# Nanobody design against a Bradyrhizobium hemerythrin-like domain-containing protein

Target sequence: MDRAMELRHLAEAEEHISRADRHLSEQEVRVADLELSGHDTSLARALLETFRLALAQHVAHREHILRELGP

Starting nanobody, numbered sequentially along the chain: EVQLLESGGGEVQPGGSLRLSCAASGFTFSDYFMSWYRQAPGKQREWVSVISPEGITVYAESVKGRFTISRDNAKNTLYLQMSSLRAEDTAVYYCTSGGLSDDGSIWGDEYWGQGTLVTVKP

Predicted structure:
Amino acid sequence: MDRAMELRHLAEAEEHISRADRHLSEQEVRVADLELSGHDTSLARALLETFRLALAQHVAHREHILRELGP
Amino acid sequence: EVQLLESGGGEVQPGGSLRLSCAASGFTFSDYFMSWYRQAPGKQREWVSVISPEGITVYAESVKGRFTISRDNAKNTLYLQMSSLRAEDTAVYYCTSGGLSDDGSIWGDEYWGQGTLVTVKP
């Protein structure tokens, strides 16, 4: 896989990380709002966990691409 | 029009297994978080599991290790594989979808199926 293609994959990984960070922040607000309103938070917290796991996967993927590209 | 149709419920002995299915239509299934809930007689509805558009799964502690949520985006179908069933798992199980969002947010309308009954014999 040539360097141009790897740089394209890196840009895609960075975009996924940025989107996952935004989803995580938004979901944290939703959980807080539900708690303040006295509503059940079980699904909202489960979704928060999915966003954390998705972010971790995207970060791991970026780290793999960075290792392939070198310093 | 969104439709969610659960199937696969039935009677089973303790320790047994069942596989629930939920056929979905009327929305872009692959973009949505999908969940299972259950409601036992006389109890409030309880969240069971969720699967993200990317396939990330989270489970309620009471079912972790025994239930597996999965999705087949080509068939617009959500699944719940239940194993090591116990009497406390007896409930009507519901398939649900998250809200309307391009980025997987669950805000907006929630859609629910009619439910499928699972009975674990004493």
């Amino acid at each position: 896989m040539d360097r141009a293609m790897e740089l394209r994959h890196l840009a895609e990984a960075e975009e996924h990380i940025s989107r996952a960070d935004r989803h995580l922040s938004e979901q944290e607000v939703r959980v807080a709002d539900l708690e303040l309103s006295g509503h059940d938070t079980s699904l909202a917290r489960a979704l928060l966990e999915t966003f954390r796991l998705a972010l971790a996967q995207h970060v791991a993927h970026r780290e793999h691409i960075l290792r392939e590209l070198g310093p | 029009e969104v439709q969610l149709l659960e199937s696969g419920g039935g009677e089973v002995q303790p320790g047994g297994s069942l596989r629930l299915s939920c056929a979905a239509s009327g929305f872009t299934f692959s973009d949505y978080f999908m969940s299972w809930y259950r409601q036992a007689p006389g109890k409030q509805r309880e969240w069971v599991s969720v699967i993200s558009p990317e396939g990330i799964t989270v489970y309620a502690e009471s079912v972790k290790g025994r239930f597996t949520i999965s999705r087949d985006n080509a068939k617009n179908t959500l699944y719940l594989q239940m194993s090591s069933l116990r009497a406390e798992d007896t409930a009507v199980y519901y398939c649900t979808s998250g809200g309307l969002s391009d980025d997987g947010s669950i805000w907006g309308d929630e859609y629910w199926g009619q439910g499928t009954l699972v009975t674990v014999k004493p």

No experiment stands behind these structures or binding outcomes; all are computed predictions.

## CDR2 and its neighbouring loops

Trial 1 made the binder replacements V50→M and I106→W. V50, in CDR2, had rested against target L43 and A46, while I106, in CDR3, had grazed target Q27 and L47. With both in place, the binder was predicted to bind worse. It could not be placed reliably on the target, so its contacts were unknown, but either larger side chain may have crowded the interface.

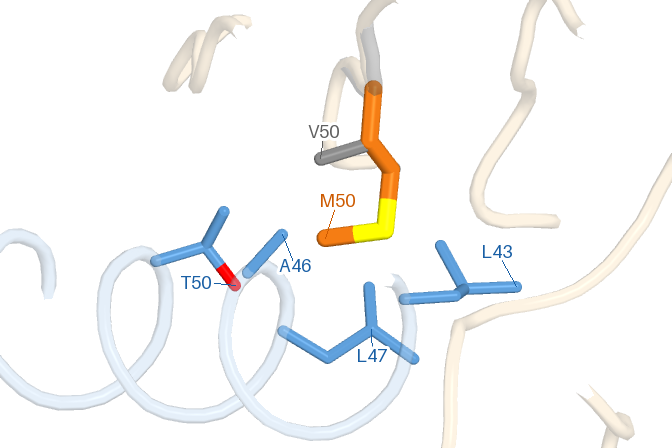
V50→M laid onto the earlier pose, with the old side chain gray, the new one orange, and target L43, A46, L47 and T50 blue. Only one of the repeated predictions is pictured each time, with dashes for its possible hydrogen bonds; a bond that most other predictions lack is treated as absent in the text.

Trial 2 combined S52→Y and W107→E, again in the starting design. Binder S52 had brushed target T50, and binder W107 had leaned on target R30. This pair worsened predicted binding greatly and left the pose uncertain. Glutamate might seem a natural partner for arginine, but it gives up a broad aromatic surface. The added bulk of tyrosine could also have been responsible.

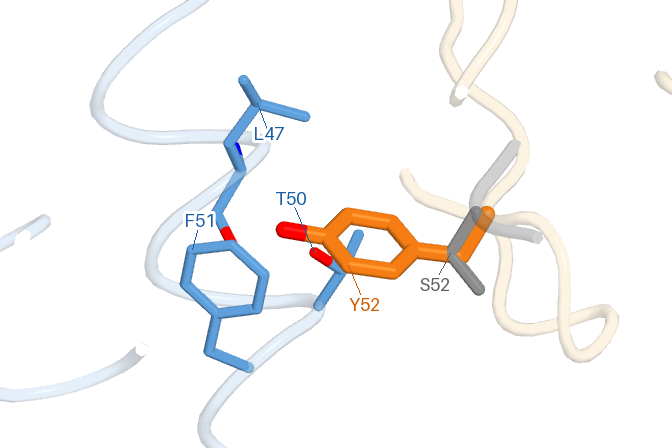
S52→Y laid onto the earlier pose, beside target L47, T50 and F51.

Trial 3 paired F33→Y with V50→M. F33, in the binder's CDR1, had nestled against target L47, T50 and F51, and binder V50 against target L43 and A46. Engineered into the running best, the replacements loosened modelled binding, and no dependable pose emerged. Both variants carrying M50 had now lost ground, suggesting limited room there, although a tyrosine hydroxyl might also be costly to bury.

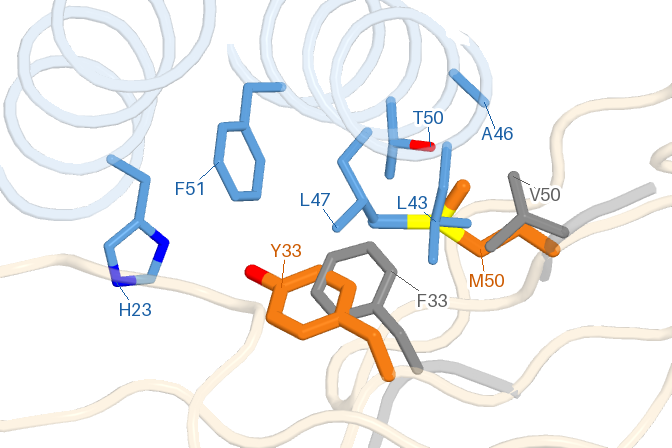
F33→Y and V50→M, with target L43, A46, L47, T50 and F51.

## The CDR3 loop

Trial 4 introduced G104→V and I106→H. The glycine had made only glancing contact with target F51, as had the isoleucine with target Q27 and L47. Afterwards, predicted affinity was about level with the starting design, which remained the running best. Binder V104 lay against target R30 and F51, with a backbone hydrogen bond to the arginine. Binder D102 gained a salt bridge to target R19 and a backbone hydrogen bond to target H23, while H106 found no lasting partner. The added contacts did not explain the unchanged result.

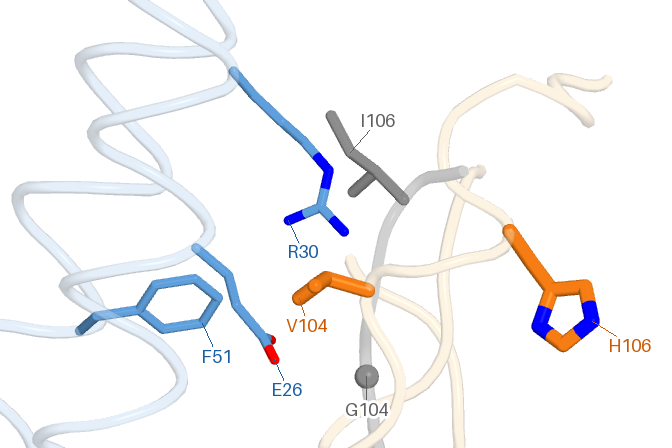
G104→V and I106→H near target E26, R30 and F51, with the old binder laid onto the new pose.

Trial 5 made G98→I and G108→H, replacing two glycines that had no consistent contact with the target. With these in place, the binder was predicted to bind better, and it became the running best. Binder I98 now met target L43, whereas H108 made no steady contact. Covering a leucine with another hydrophobic side chain is a plausible cause, but removing either glycine could also have stiffened the loop.

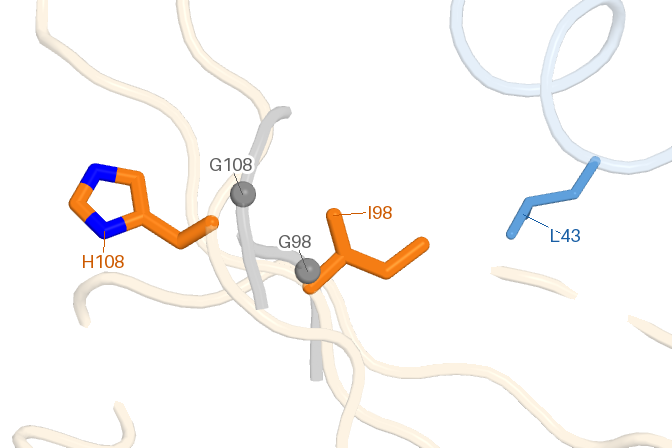
G98→I and G108→H, with target L43.

## CDR1, CDR2 and the edge of CDR3

Trial 6 tested I56→V and S101→K. Binder I56, in CDR2, had spanned target T50, L53 and A54, and binder S101 had skimmed target H23. The pair worsened computed binding and was dropped. The shorter valine still reached target T50 and L53 but lost A54, and the lysine held no contact. Reduced coverage of the helix was a likely cause, though the new charge could have contributed.

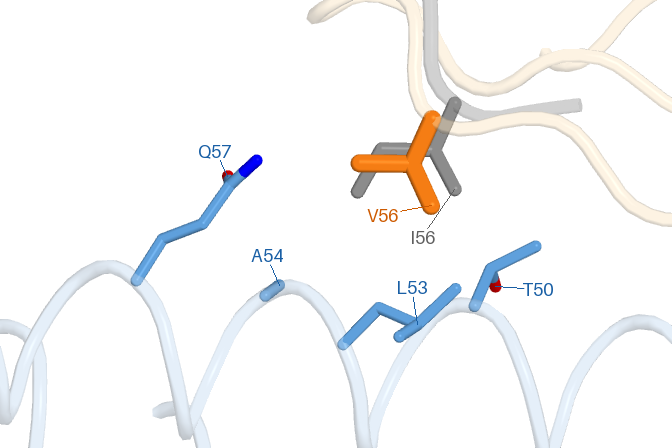
I56→V, with target T50, L53, A54 and Q57.

Trial 7 brought together V50→Y and D102→T. The valine had sat against target L43 and A46, and the aspartate had lightly touched target R19 and H23. Built into the running best, they weakened predicted binding sharply. No trustworthy pose was obtained, but the result agreed with the methionine variants in suggesting that binder position 50 has little space for a large side chain.

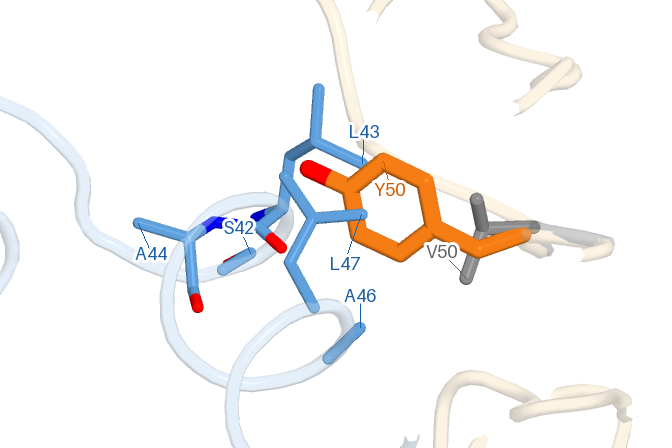
V50→Y laid onto the earlier pose, among target S42, L43, A44, A46 and L47.

Trial 8 combined F33→Y with V58→H. Binder F33 had contacted target L47, T50 and F51, while V58, in CDR2, had covered target A46 and E49. After these replacements, the binder showed a large loss in predicted affinity and had no well-defined pose. Each put polar atoms where a nonpolar side chain had met the helix, perhaps burying them without hydrogen-bond partners.

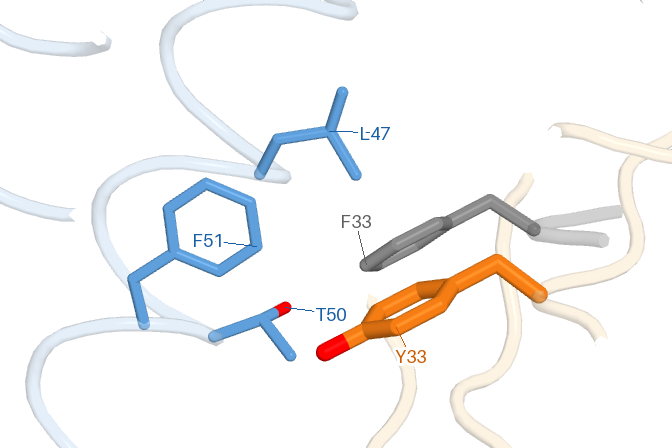
F33→Y, with target L47, T50 and F51.

Trial 9 made D102→T and D103→E in CDR3. In the running best, D102 had only grazed target R19 and H23, and D103 target R22 and E26. With both replaced, the binder was expected to bind about the same, and the variant was not kept. Neither new residue engaged the target steadily. This stretch appeared peripheral, which pointed to V50→Y as the likelier cause of the loss in trial 7.

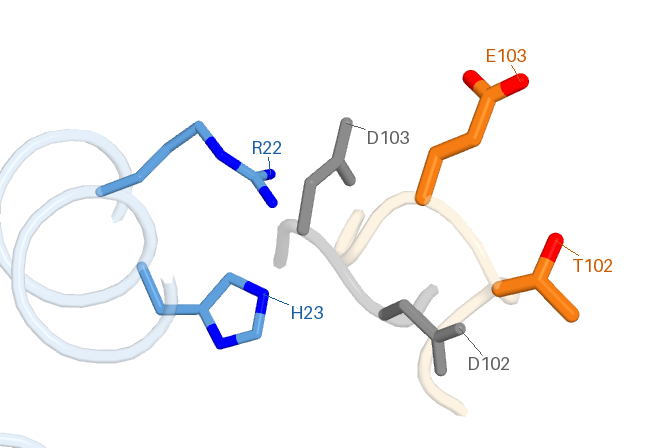
D102→T and D103→E, with target R22 and H23.

Trial 10 placed F33→R and S35→K in CDR1. The phenylalanine had lain against target L47, T50 and F51, and the serine had just reached target L43. This combination made modelled binding far worse, leaving no reliable view of the contacts. Two positive charges facing a largely hydrophobic surface would probably be expensive to strip of water, and the aromatic ring was lost as well.

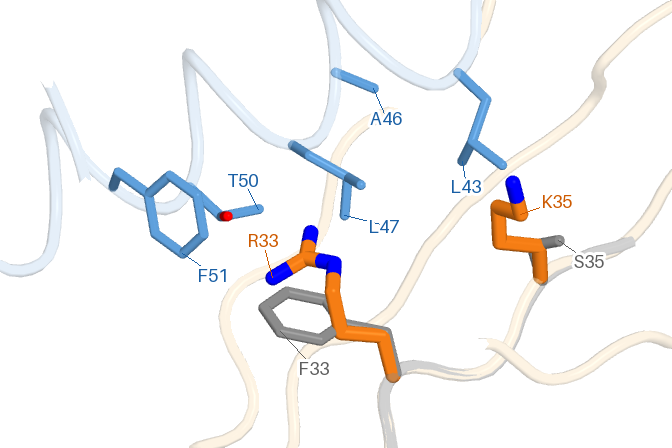
F33→R and S35→K laid onto the earlier pose, facing target L43, A46, L47, T50 and F51.

## Binder positions 107, 33 and 58

Trial 11 introduced W107→F and D109→S. In the running best, W107 had touched target R30, A44 and L47, while D109 had no regular partner on the target. Engineered into that design, the replacements tightened predicted binding and were carried forward. Binder F107 settled against target Q27, R30, L47 and F51, and S109 made no lasting contact. Binder Y37, W47 and V50 all lost contact with target L43. The smaller ring may have fitted well, or removing the negative charge may have helped; the trial did not separate the two.

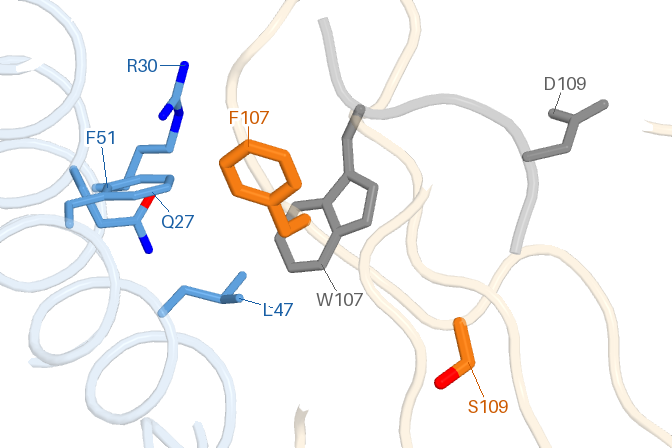
W107→F and D109→S, with target Q27, R30, L47 and F51 and the old binder laid onto the new pose.

Trial 12 paired F33→V with V58→I. Binder F33 had covered target L47, T50 and F51, and binder V58 had met target A46, E49 and T50. After the change, computed affinity fell far below that of the running best. Binder I58 kept the same partners as the valine, but V33 reached only target L47. Loss of the ring was therefore the likelier cause, suggesting that position 33 needs reach as well as hydrophobicity.

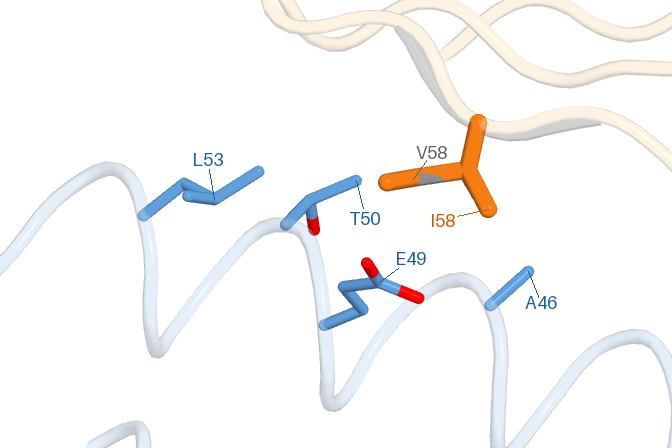
V58→I, with target A46, E49, T50 and L53.

Trial 13 enlarged the same two residues through F33→W and V58→W. Between them, the originals had covered target A46, L47, E49, T50 and F51. With both tryptophans in place, the binder was predicted to bind far worse, and its position on the target was unresolved. One or both may have been too bulky to let the binder sit close to the helix.

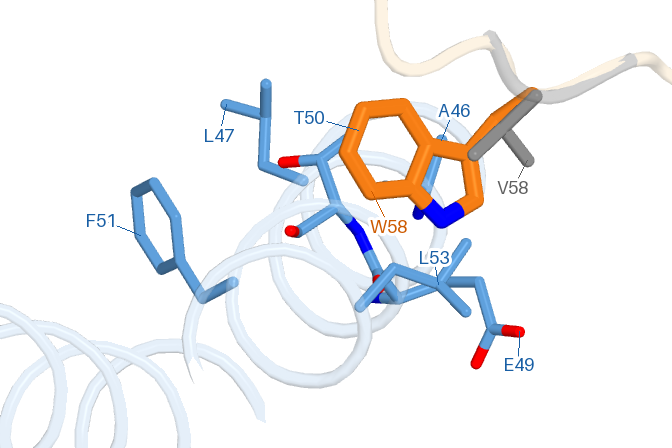
V58→W laid onto the earlier pose, beside target A46, L47, E49, T50, F51 and L53.

## Binder position 56 and the CDR3 contacts

Trial 14 made I56→Y and F107→W. The isoleucine had lain along target T50, L53, A54 and Q57, and the phenylalanine against target Q27, R30, L47 and F51. The pair improved predicted binding and gave the new running best. Binder Y56 covered target T50, L53 and A54. Binder W107 kept target R30, L47 and F51 and formed a hydrogen bond to Q27, which a phenylalanine side chain cannot offer. Binder V50 regained target L43, and binder S52 closed against target T50. The hydrogen bond, the broad tyrosine face, or both could account for the gain.

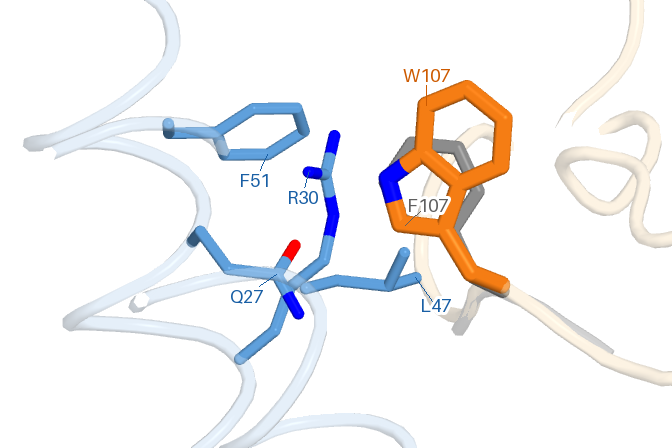
F107→W, with target Q27, R30, L47 and F51.

Trial 15 tested Y56→V and I98→L. The tyrosine had rested on target T50, L53 and A54, and the isoleucine on target L43. Introduced into the running best, they loosened modelled binding severely, with no credible pose to inspect. Valine at binder position 56 had also accompanied a loss in trial 6, so it may be too short, although leucine's different branching could have mattered too.

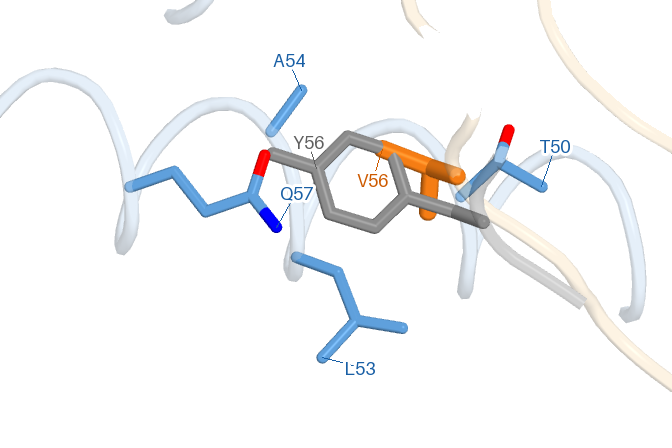
Y56→V, with target T50, L53, A54 and Q57.

Trial 16 combined L100→Q and W107→T. Binder L100 had brushed target R30, while the tryptophan had hydrogen-bonded to target Q27 and covered R30, L47 and F51. Afterwards, the binder showed a large drop in expected affinity. Its T107 retained only target R30, and the glutamine had no stable partner. Binder S52, G104 and I106 lost their respective contacts with target T50, R30 and L34, though binder V50 gained target A46 and binder I106 shifted to target L47. Threonine probably could not fill the space left by the aromatic ring.

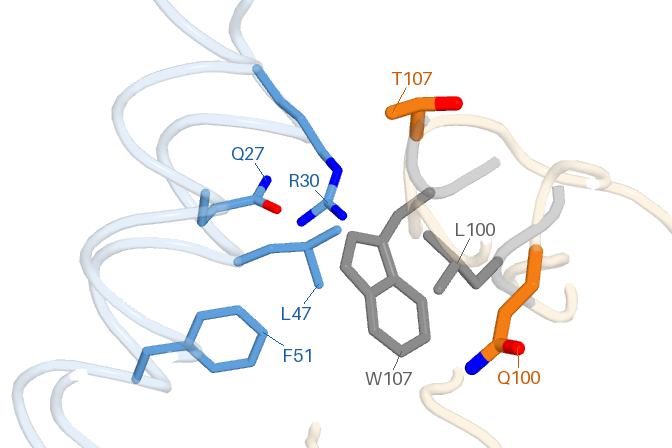
W107→T and L100→Q, with target Q27, R30, L47 and F51.

Trial 17 made Y56→T and I98→M, replacing the ring over target T50, L53 and A54 and the branched side chain on target L43. With these in place, predicted binding was far worse, and the complex could not be modelled with confidence. A small polar threonine may have left the helix uncovered, or flexible methionine may have fitted less snugly than isoleucine.

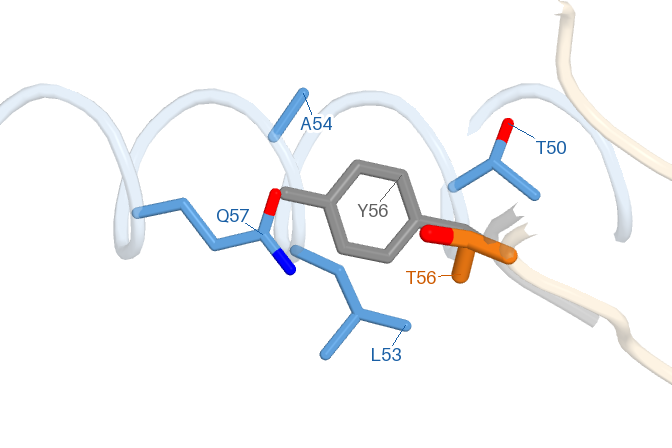
Y56→T, with target T50, L53, A54 and Q57.

Trial 18 paired Y56→M with S105→P. The tyrosine had covered target T50, L53 and A54, and the serine had skimmed target R30. Together the replacements greatly worsened computed binding. Binder M56 reached target L53, A54 and Q57 but not T50, and the proline made no persistent contact. Binder S52, G104 and I106 again lost their partners, while binder W47 and V50 gained target L43 and A46, respectively. Proline may have distorted CDR3 beside the G104 backbone hydrogen bond, and methionine may have substituted poorly for the ring.

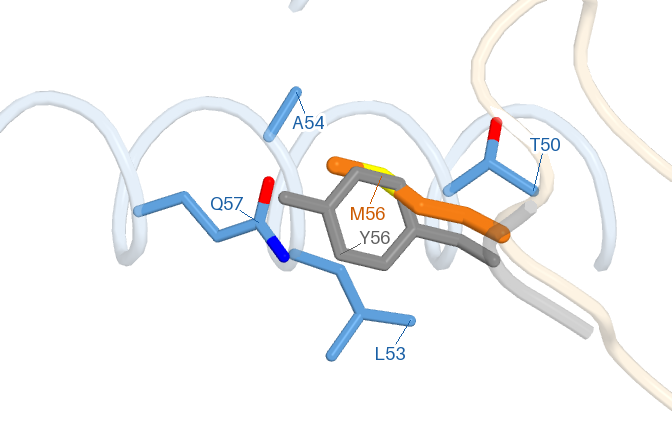
Y56→M, with target T50, L53, A54 and Q57.

## The interface as a whole

The best design overall came from trial 14. It differed from the start by I56→Y, G98→I, G108→H and D109→S, had a confidently modelled interface, and was predicted to bind far better.

Final sequence: EVQLLESGGGEVQPGGSLRLSCAASGFTFSDYFMSWYRQAPGKQREWVSVISPEGYTVYAESVKGRFTISRDNAKNTLYLQMSSLRAEDTAVYYCTSIGLSDDGSIWHSEYWGQGTLVTVKP

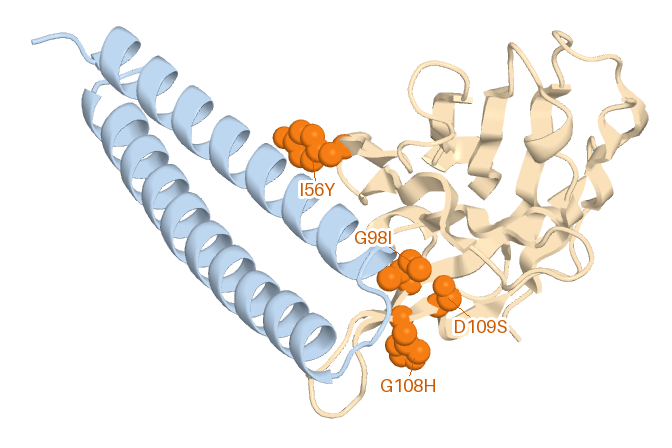
The final complex, with the target pale blue, the binder pale orange, and side chains that differ from the start as orange spheres.

The predictions favored close, mostly hydrophobic coverage of the target's helices, although every trial changed two residues, so single-position preferences remain inferences. Aromatic side chains appeared to carry the interface: binder F33 on target L47, T50 and F51, binder Y56 on target T50, L53 and A54, and binder W107 on target Q27, R30, L47 and F51, where phenylalanine also served.

Around them, the models preferred compact branched side chains, with binder V50 and I98 on target L43 and binder V58 on target A46 and E49. Further support came from framework W47 on target S42 and A46, binder S52 on target T50, binder I106 on target L34, and the backbone hydrogen bond from binder G104 to target R30. Binder positions 102 and 103 tolerated the replacements tried.

On the binder, the predictions argued against bulk at 50, large or polar rings at 58, any tested substitute for F33, and nonaromatic replacements for Y56 or W107. They also counselled caution with proline at 105 and with charges facing target L43 and L47.